# Nanobody variants against a Phascolarctobacterium DUF3783 protein

A helical glutamate sits in the middle of this site on the DUF3783 domain-containing protein from Phascolarctobacterium, where it meets both an arginine and the CDR3 backbone of the starting nanobody. Around it lie hydrophobic side chains, another glutamate and a polar loop.

Target sequence: MVSCALLYNFTGKKAEMTKMVCMMMNIRFKSVGQEDYHQPLGALLGMEDVPLKEAKADNASMAEEMLLLHGFGADKLQKFLTALQRVGVGRIDLKAMLTENNRTWSGLDLYEELCKERDAFKQMEEEKRKQKQQAEDKK

Starting nanobody (VHH) sequence: QLQLVESGGGLVQAGGSMRLSCAASRNIALLRVGWHRQAPGKQRELVAKILGTSTDYADSVKGRFTISRDNTKNTVYLQMNSLKVEDTAVYYCAAEILMLGLDYWGQGTQVTVSS

Predicted complex (target, then binder):
Amino acid sequence: MVSCALLYNFTGKKAEMTKMVCMMMNIRFKSVGQEDYHQPLGALLGMEDVPLKEAKADNASMAEEMLLLHGFGADKLQKFLTALQRVGVGRIDLKAMLTENNRTWSGLDLYEELCKERDAFKQMEEEKRKQKQQAEDKK
Amino acid sequence: QLQLVESGGGLVQAGGSMRLSCAASRNIALLRVGWHRQAPGKQRELVAKILGTSTDYADSVKGRFTISRDNTKNTVYLQMNSLKVEDTAVYYCAAEILMLGLDYWGQGTQVTVSS
């Protein structure tokens, strides 16, 4: 299986360095323009059973970079993320692997769900902190 | 490895109600859990999903189906009311963490709605 990456909202040096790492590691990549934010992830990856949709004229946008990965084993994924840090790309908060469930989602759908997932994690950490503080206050 | 086991399916008359359960072998509090269905000859479709307090439904089931979660039992439910013949399908429970690329599926439970 060929390792693949979809790059959403990457610009400037961050985009250049990310593409360079992809080329060095034999990762096939595609920069996804705003006009394709409504396209299914699998379609953009060239999956025959996931067709492209009609173009949608709107002002869909993303506030940060998003990285969709496919065909990575655990070792290659770790090496890829480490390489991104070494070349100065830094941390990409919004990352996901393609799955059977999400391959028909649009990039915008994935972006929104990744933000919700990050928020849900933050809420859980806040609740743990409150419960720990309450237990300590009873001592 | 997370295991998901659906139960509660069966035969029901149109207009009736049924509740599906998805029991997980581990804590599912941070997981996005969804119900999907596949009717004969059709593609699998998302029916409902829950993440934290956020829920979402397919248009075809809004107002009739309710997804809920009991984290103390590691179980997600799908309450199906006002059932129609077109709701007949195999219903699958799925769980995921997008940031980790984790995607788990149950074996499915048959729901048959008779007229």
């Amino acid at each position: 299986m060929v390792s693949c990456a979809l790059l959403y909202n990457f610009t400037g040096k961050k985009a250049e360095m990310t593409k360079m790492v992809c080329m060095m590691m034999n990762i096939r990549f595609k920069s996804v323009g705003q006009e394709d934010y409504h396209q299914p992830l699998g379609a953009l990856l060239g999956m025959e059973d996931v067709p492209l949709k009609e173009a949608k004229a709107d002002n869909a946008s993303m506030a940060e970079e998003m990285l969709l990965l496919h065909g990575f084993g655990a070792d290659k994924l770790q090496k890829f993320l480490t390489a991104l840090q070494r070349v100065g790309v830094g941390r990409i908060d919004l990352k996901a692997m393609l799955t059977e469930n999400n391959r028909t989602w649009s990039g915008l759908d994935l972006y929104e769900e990744l933000c919700k997932e990050r928020d849900a994690f933050k809420q859980m950490e806040e609740e743990k902190r409150k419960q720990k503080q309450q237990a300590e206050d009873k001592k | 490895q997370l295991q998901l086991v659906e139960s509660g399916g069966g035969l029901v008359q149109a207009g009736g109600s049924m509740r599906l359960s998805c029991a997980a072998s581990r804590n599912i509090a941070l997981l996005r859990v969804g119900w999907h269905r596949q009717a004969p000859g059709k593609q699998r479709e998302l029916v409902a999903k829950i993440l934290g307090t956020s829920t979402d439904y397919a248009d075809s089931v809004k107002g009739r189906f309710t997804i809920s979660r009991d984290n103390t039992k590691n179980t997600v439910y799908l309450q199906m009311n006002s059932l129609k013949v077109e709701d007949t399908a195999v219903y699958y429970c799925a769980a995921e963490i997008l940031m980790l690329g984790l995607d788990y599926w149950g074996q499915g439970t048959q729901v048959t709605v008779s007229s």

All structures and outcomes here are computed estimates of interface quality, and none has been checked by experiment. Residues are numbered sequentially along each chain, without an antibody numbering scheme.

## Trial 1: p.Gly52Arg

The CDR2 mutation p.Gly52Arg gives a predicted gain over the starting design. Glycine has no lasting contact with the target, whereas arginine lies against target Ala120, Gln123 and Met124 and hydrogen-bonds to Gln123. The long side chain probably helps by reaching helical surface that glycine cannot. Arg52 is carried forward.

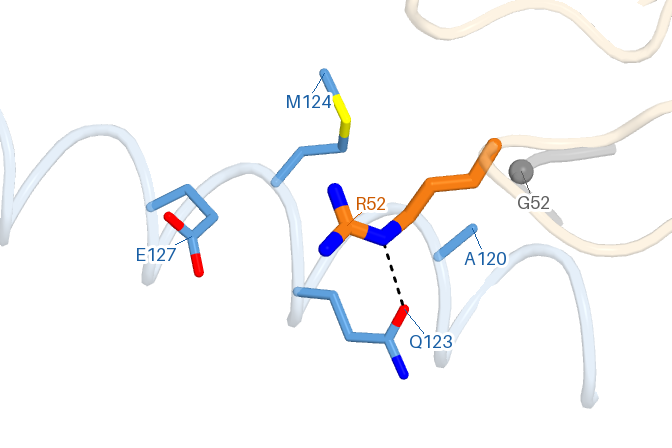
Binder p.Gly52Arg, with the old residue in gray, the new side chain in orange and target Ala120, Gln123, Met124 and Glu127 in blue. These views use one predicted model apiece and draw its polar contacts as dashes; the description keeps to bonds found in a majority of the models.

## Trial 2: p.Ile97Val and p.Asp103Lys

Together, p.Ile97Val and p.Asp103Lys in CDR3 cause a large predicted loss. In the best design so far, Ile97 rests on target Phe121 and Asp103 on target Thr99. The variant cannot be placed reliably on the target, so its contacts are unknown. A smaller hydrophobic side chain, a reversed charge or both could be responsible, and neither mutation is kept.

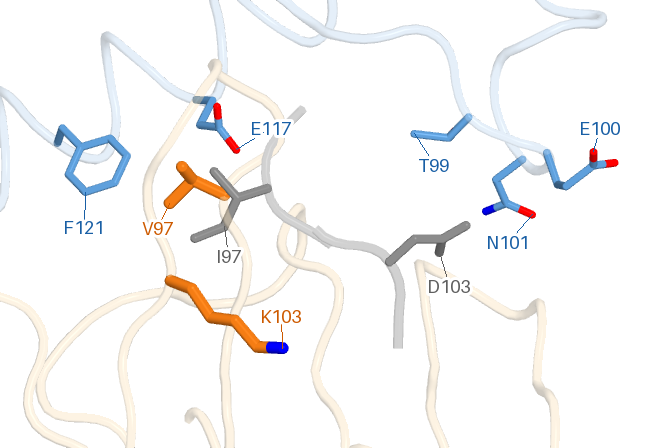
Binder p.Ile97Val and p.Asp103Lys, with target Thr99, Glu100, Asn101, Glu117 and Phe121.

## Trial 3: p.Leu30Asn

Predicted binding is essentially unchanged by p.Leu30Asn in CDR1. Leucine touches target Phe121 and Met124, while the polar asparagine keeps only Met124. The contact with Phe121 from this position therefore seems dispensable. Leu30 stays.

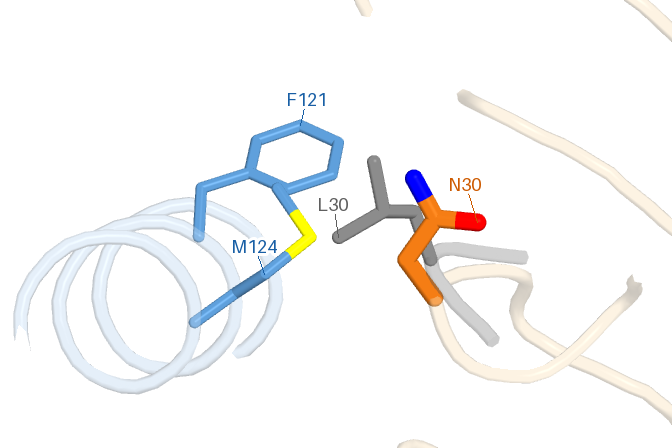
Binder p.Leu30Asn beside target Phe121 and Met124.

## Trial 4: p.Ile97Leu and p.Met99Arg

The CDR3 pair p.Ile97Leu and p.Met99Arg is favored by the calculation. Leu97 retains isoleucine's contact with target Phe121 and also lies against Glu117. Arg99, like methionine, touches Phe121 and hydrogen-bonds to Glu117 through its backbone, but adds a salt bridge to that glutamate. Better fit and complementary charge are both plausible reasons, and this trial cannot separate them. Both mutations join Arg52 in the best design so far.

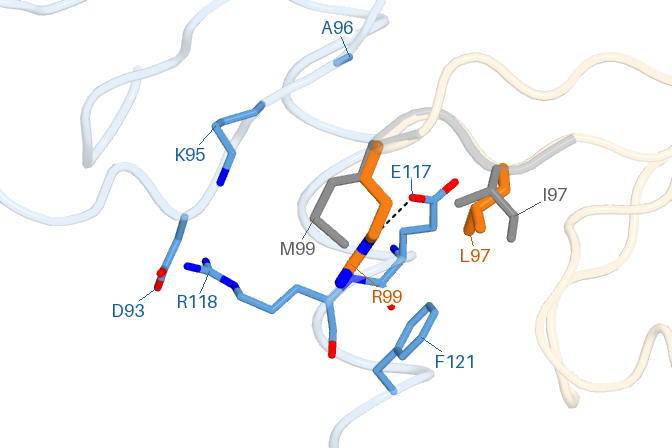
Binder p.Ile97Leu and p.Met99Arg among target residues including Lys95, Glu117, Arg118 and Phe121.

## Trial 5: p.Leu97Asp

With p.Leu97Asp, predicted binding is sharply reduced. Leucine's packing against target Glu117 and Phe121 gives way to a carboxylate close to the negative charge of Glu117. Binder Arg99 also loses its backbone hydrogen bond to Glu117 and its contact with Phe121. Repulsion and lost hydrophobic packing probably unsettle this part of CDR3, and Leu97 is retained.

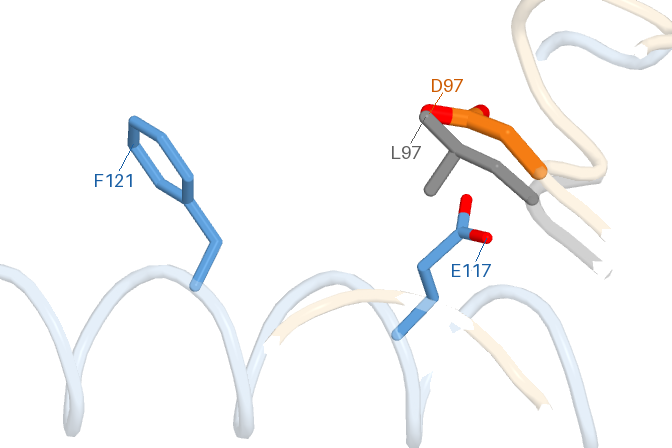
Binder p.Leu97Asp next to target Glu117 and Phe121.

## Trial 6: p.Arg99Trp

The mutation p.Arg99Trp brings a predicted loss. The backbone hydrogen bond to target Glu117 survives, but tryptophan settles against target Lys95, giving up the Glu117 salt bridge and the Phe121 contact. A rigid, uncharged ring appears to suit this spot less well than a long, flexible side chain. Arg99 remains.

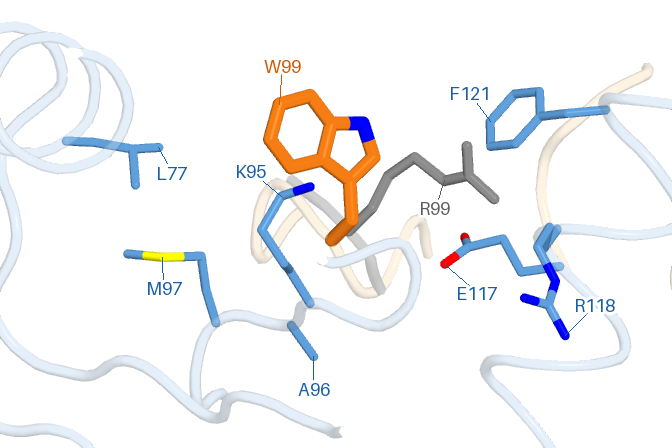
Binder p.Arg99Trp, with target residues including Lys95, Met97, Glu117 and Phe121.

## Trial 7: p.Leu30Glu

The calculation is roughly indifferent to p.Leu30Glu. Glutamate preserves leucine's contacts with target Phe121 and Met124 and forms a salt bridge with Lys128, while binder Arg99 loses its bridge to target Glu117. These changes may offset each other, or position 30 may simply be tolerant, as asparagine also suggests. The mutation is not adopted.

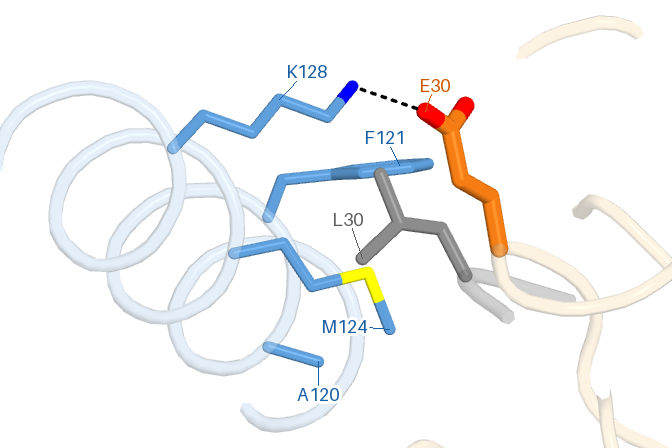
Binder p.Leu30Glu near target Ala120, Phe121, Met124 and Lys128.

## Trial 8: p.Leu97Tyr and p.Leu98Phe

Combining p.Leu97Tyr with p.Leu98Phe is strongly disfavored by the calculation. In the best design so far, Leu97 contacts target Glu117 and Phe121, and Leu98 nestles among target Trp105, Leu110, Glu113, Leu114 and Glu117. The Leu98 backbone also hydrogen-bonds to Glu117 and to the backbone of Met97 in a target strand.

No dependable model of the complex emerges for the variant. The aromatic rings may be too bulky for this close fit, although neither can be blamed individually. Both leucines are kept.

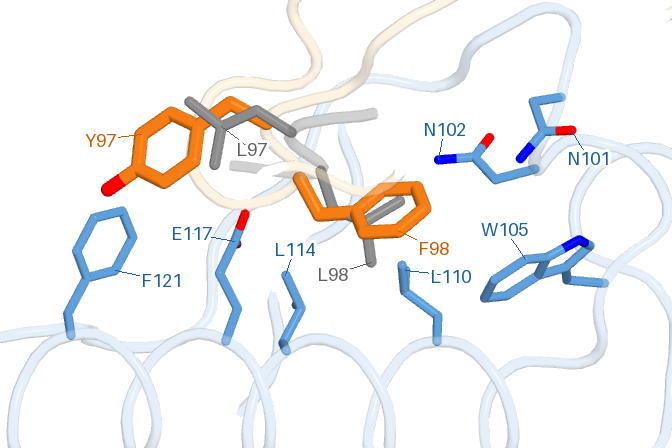
Binder p.Leu97Tyr and p.Leu98Phe, with target residues including Trp105, Leu110, Leu114, Glu117 and Phe121.

## Trial 9: p.Arg32Lys

A predicted loss follows p.Arg32Lys in CDR1. Arginine forms salt bridges with target Glu113 and Glu117, lies along Glu113 and hydrogen-bonds to its backbone. Lysine keeps only the Glu113 bridge. Target Glu117 also loses its packing with binder Leu98 and its salt bridge with binder Arg99. Preserving the charge is evidently not enough, and the cost may come partly from these shifts in CDR3. Arg32 stays.

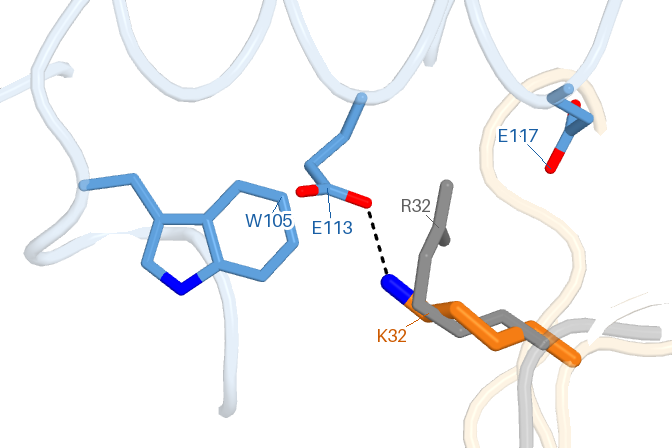
Binder p.Arg32Lys beside target Trp105, Glu113 and Glu117.

## Trial 10: p.Asp103Glu

Predicted binding is improved by p.Asp103Glu in CDR3. Aspartate already touches Thr99 and hydrogen-bonds to the backbone of Asn101 in the target's polar loop. Glutamate keeps these interactions, adds a hydrogen bond to Thr99 and rests against Asn101. Since the charge is the same, the extra methylene's reach is the likely benefit. Glu103 is carried forward.

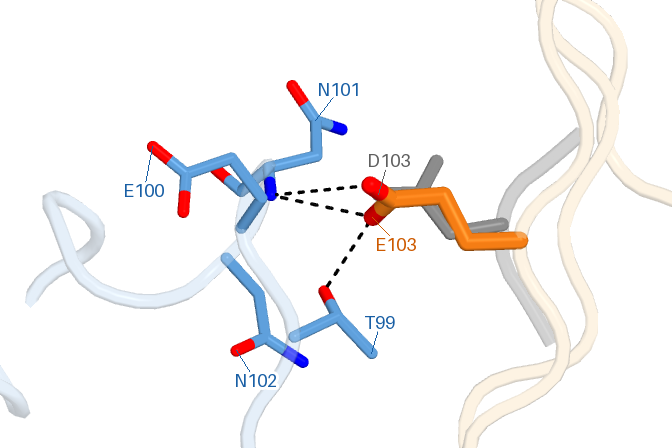
Binder p.Asp103Glu at target Thr99, Glu100, Asn101 and Asn102.

## Trial 11: p.Ala29Ile

In CDR1, p.Ala29Ile leaves predicted binding about the same. Alanine only grazes target Met124, whereas isoleucine makes fuller contact, and binder Leu51 gains a contact with target Glu117. The added packing brings no clear benefit, for reasons the contacts do not reveal. Ala29 is retained.

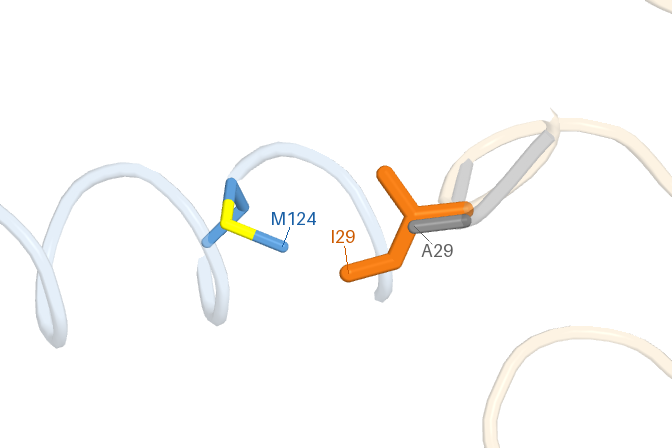
Binder p.Ala29Ile next to target Met124.

## Trial 12: p.Arg32Thr

The mutation p.Arg32Thr yields neither a clear predicted gain nor a clear loss. Threonine makes no persistent contact with the target, so arginine's interactions with target Glu113 and Glu117 all disappear. The contacts do not readily explain why this is tolerated. The CDR3 losses seen with lysine do not recur, which may matter, but the binder also now carries Glu103. Arg32 is kept, though it does not appear essential.

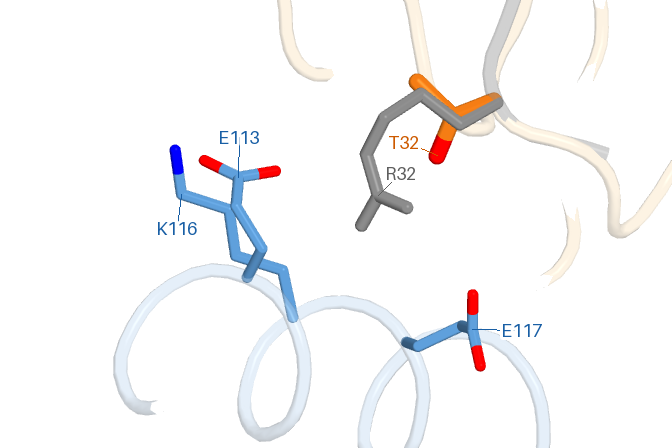
Binder p.Arg32Thr, with target Glu113, Lys116 and Glu117.

## Trial 13: p.Glu96His

The calculation disfavors p.Glu96His in CDR3. Glutamate hydrogen-bonds to target Asn101, while histidine merely leans against it. The binder's framework Trp105 also loses contact with Asn101, although binder Leu51 gains one with target Glu117. A poorer fit to the polar loop probably accounts for the result, and Glu96 remains.

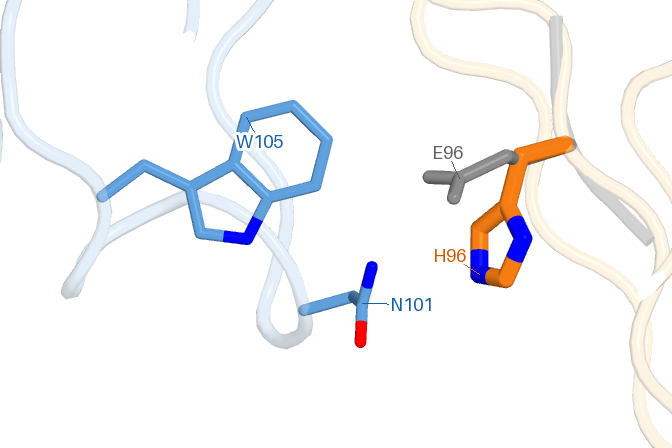
Binder p.Glu96His near target Asn101 and Trp105.

## Trial 14: p.Arg99Val

Predicted binding is reduced by p.Arg99Val. Like tryptophan, valine keeps the backbone hydrogen bond to target Glu117 but exchanges contact with Phe121 for contact with Lys95. Arg99 shows no salt bridge in the current model of the best design so far, so lost Phe121 packing is the likelier explanation common to both replacements. Arg99 stays.

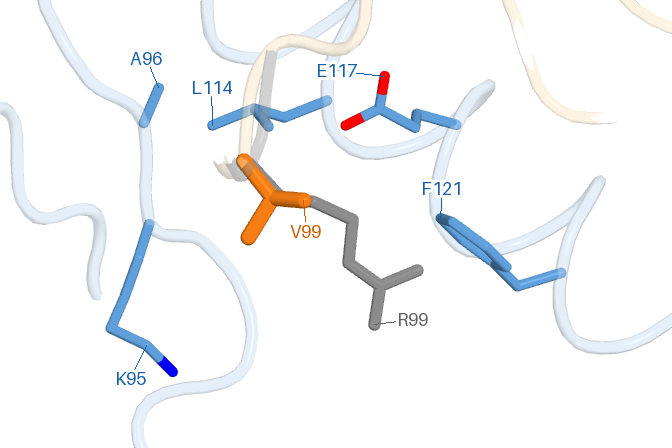
Binder p.Arg99Val among target Lys95, Ala96, Leu114, Glu117 and Phe121.

## Trial 15: p.Ala29Phe and p.Glu103Gln

Pairing p.Ala29Phe with p.Glu103Gln produces a predicted loss. Phe29 rests on target Met124, which alanine scarcely reaches. Gln103 still lies against target Thr99 and Asn101 but lacks glutamate's hydrogen bonds to them. Given the tolerance for isoleucine at position 29, the missing carboxylate is a plausible cause, but a cost from phenylalanine cannot be excluded. Neither mutation is kept.

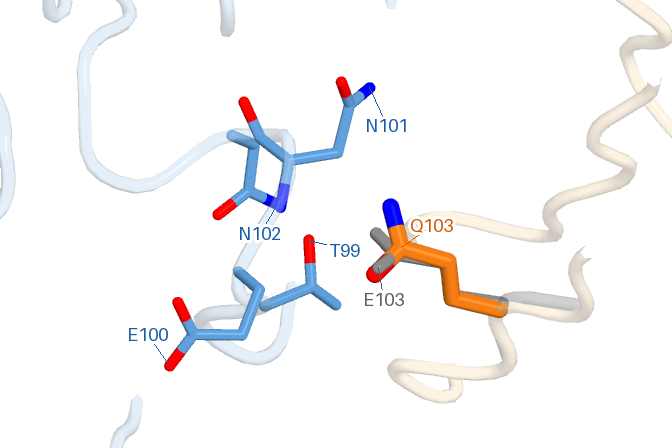
Binder p.Ala29Phe and p.Glu103Gln, shown only at position 103, with target Thr99, Glu100, Asn101 and Asn102.

## The best design overall

The best design carries p.Gly52Arg, p.Ile97Leu, p.Met99Arg and p.Asp103Glu. It shows a large predicted gain over the start, and its interface is modelled with confidence.

Final nanobody sequence: QLQLVESGGGLVQAGGSMRLSCAASRNIALLRVGWHRQAPGKQRELVAKILRTSTDYADSVKGRFTISRDNTKNTVYLQMNSLKVEDTAVYYCAAELLRLGLEYWGQGTQVTVSS

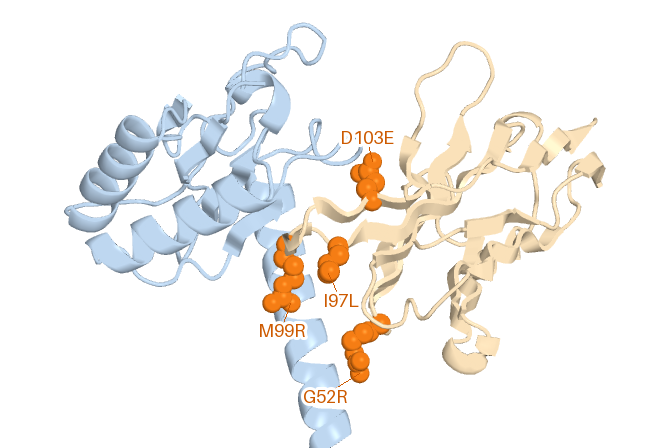
The whole final complex, with the target in pale blue, the binder in pale orange and the side chains of binder Arg52, Leu97, Arg99 and Glu103 as orange spheres.

## What this target wants from a binder

The predictions favor an interface centered on CDR3, with the backbone of binder positions 98 and 99 hydrogen-bonded to target Glu117. Leucine suits position 97, against target Phe121, and position 98, beside target Trp105 and Leu110. Position 99 does best with a long, flexible side chain such as arginine that reaches Phe121.

Around this center, the calculation prefers binder Glu96 and Glu103, which hydrogen-bond to the target's polar loop, and Arg52, which reaches target Gln123 and, in the final model, forms a salt bridge with Glu127. CDR1 appears more forgiving: isoleucine at 29, asparagine or glutamate at 30 and threonine at 32 each make little predicted difference.

The predictions argue most clearly against aspartate at binder position 97, and also against tryptophan or valine at 99, histidine at 96 and lysine at 32. Aromatic rings at both 97 and 98, Val97 with Lys103, and Phe29 with Gln103 are disfavored as pairs, the first two strongly.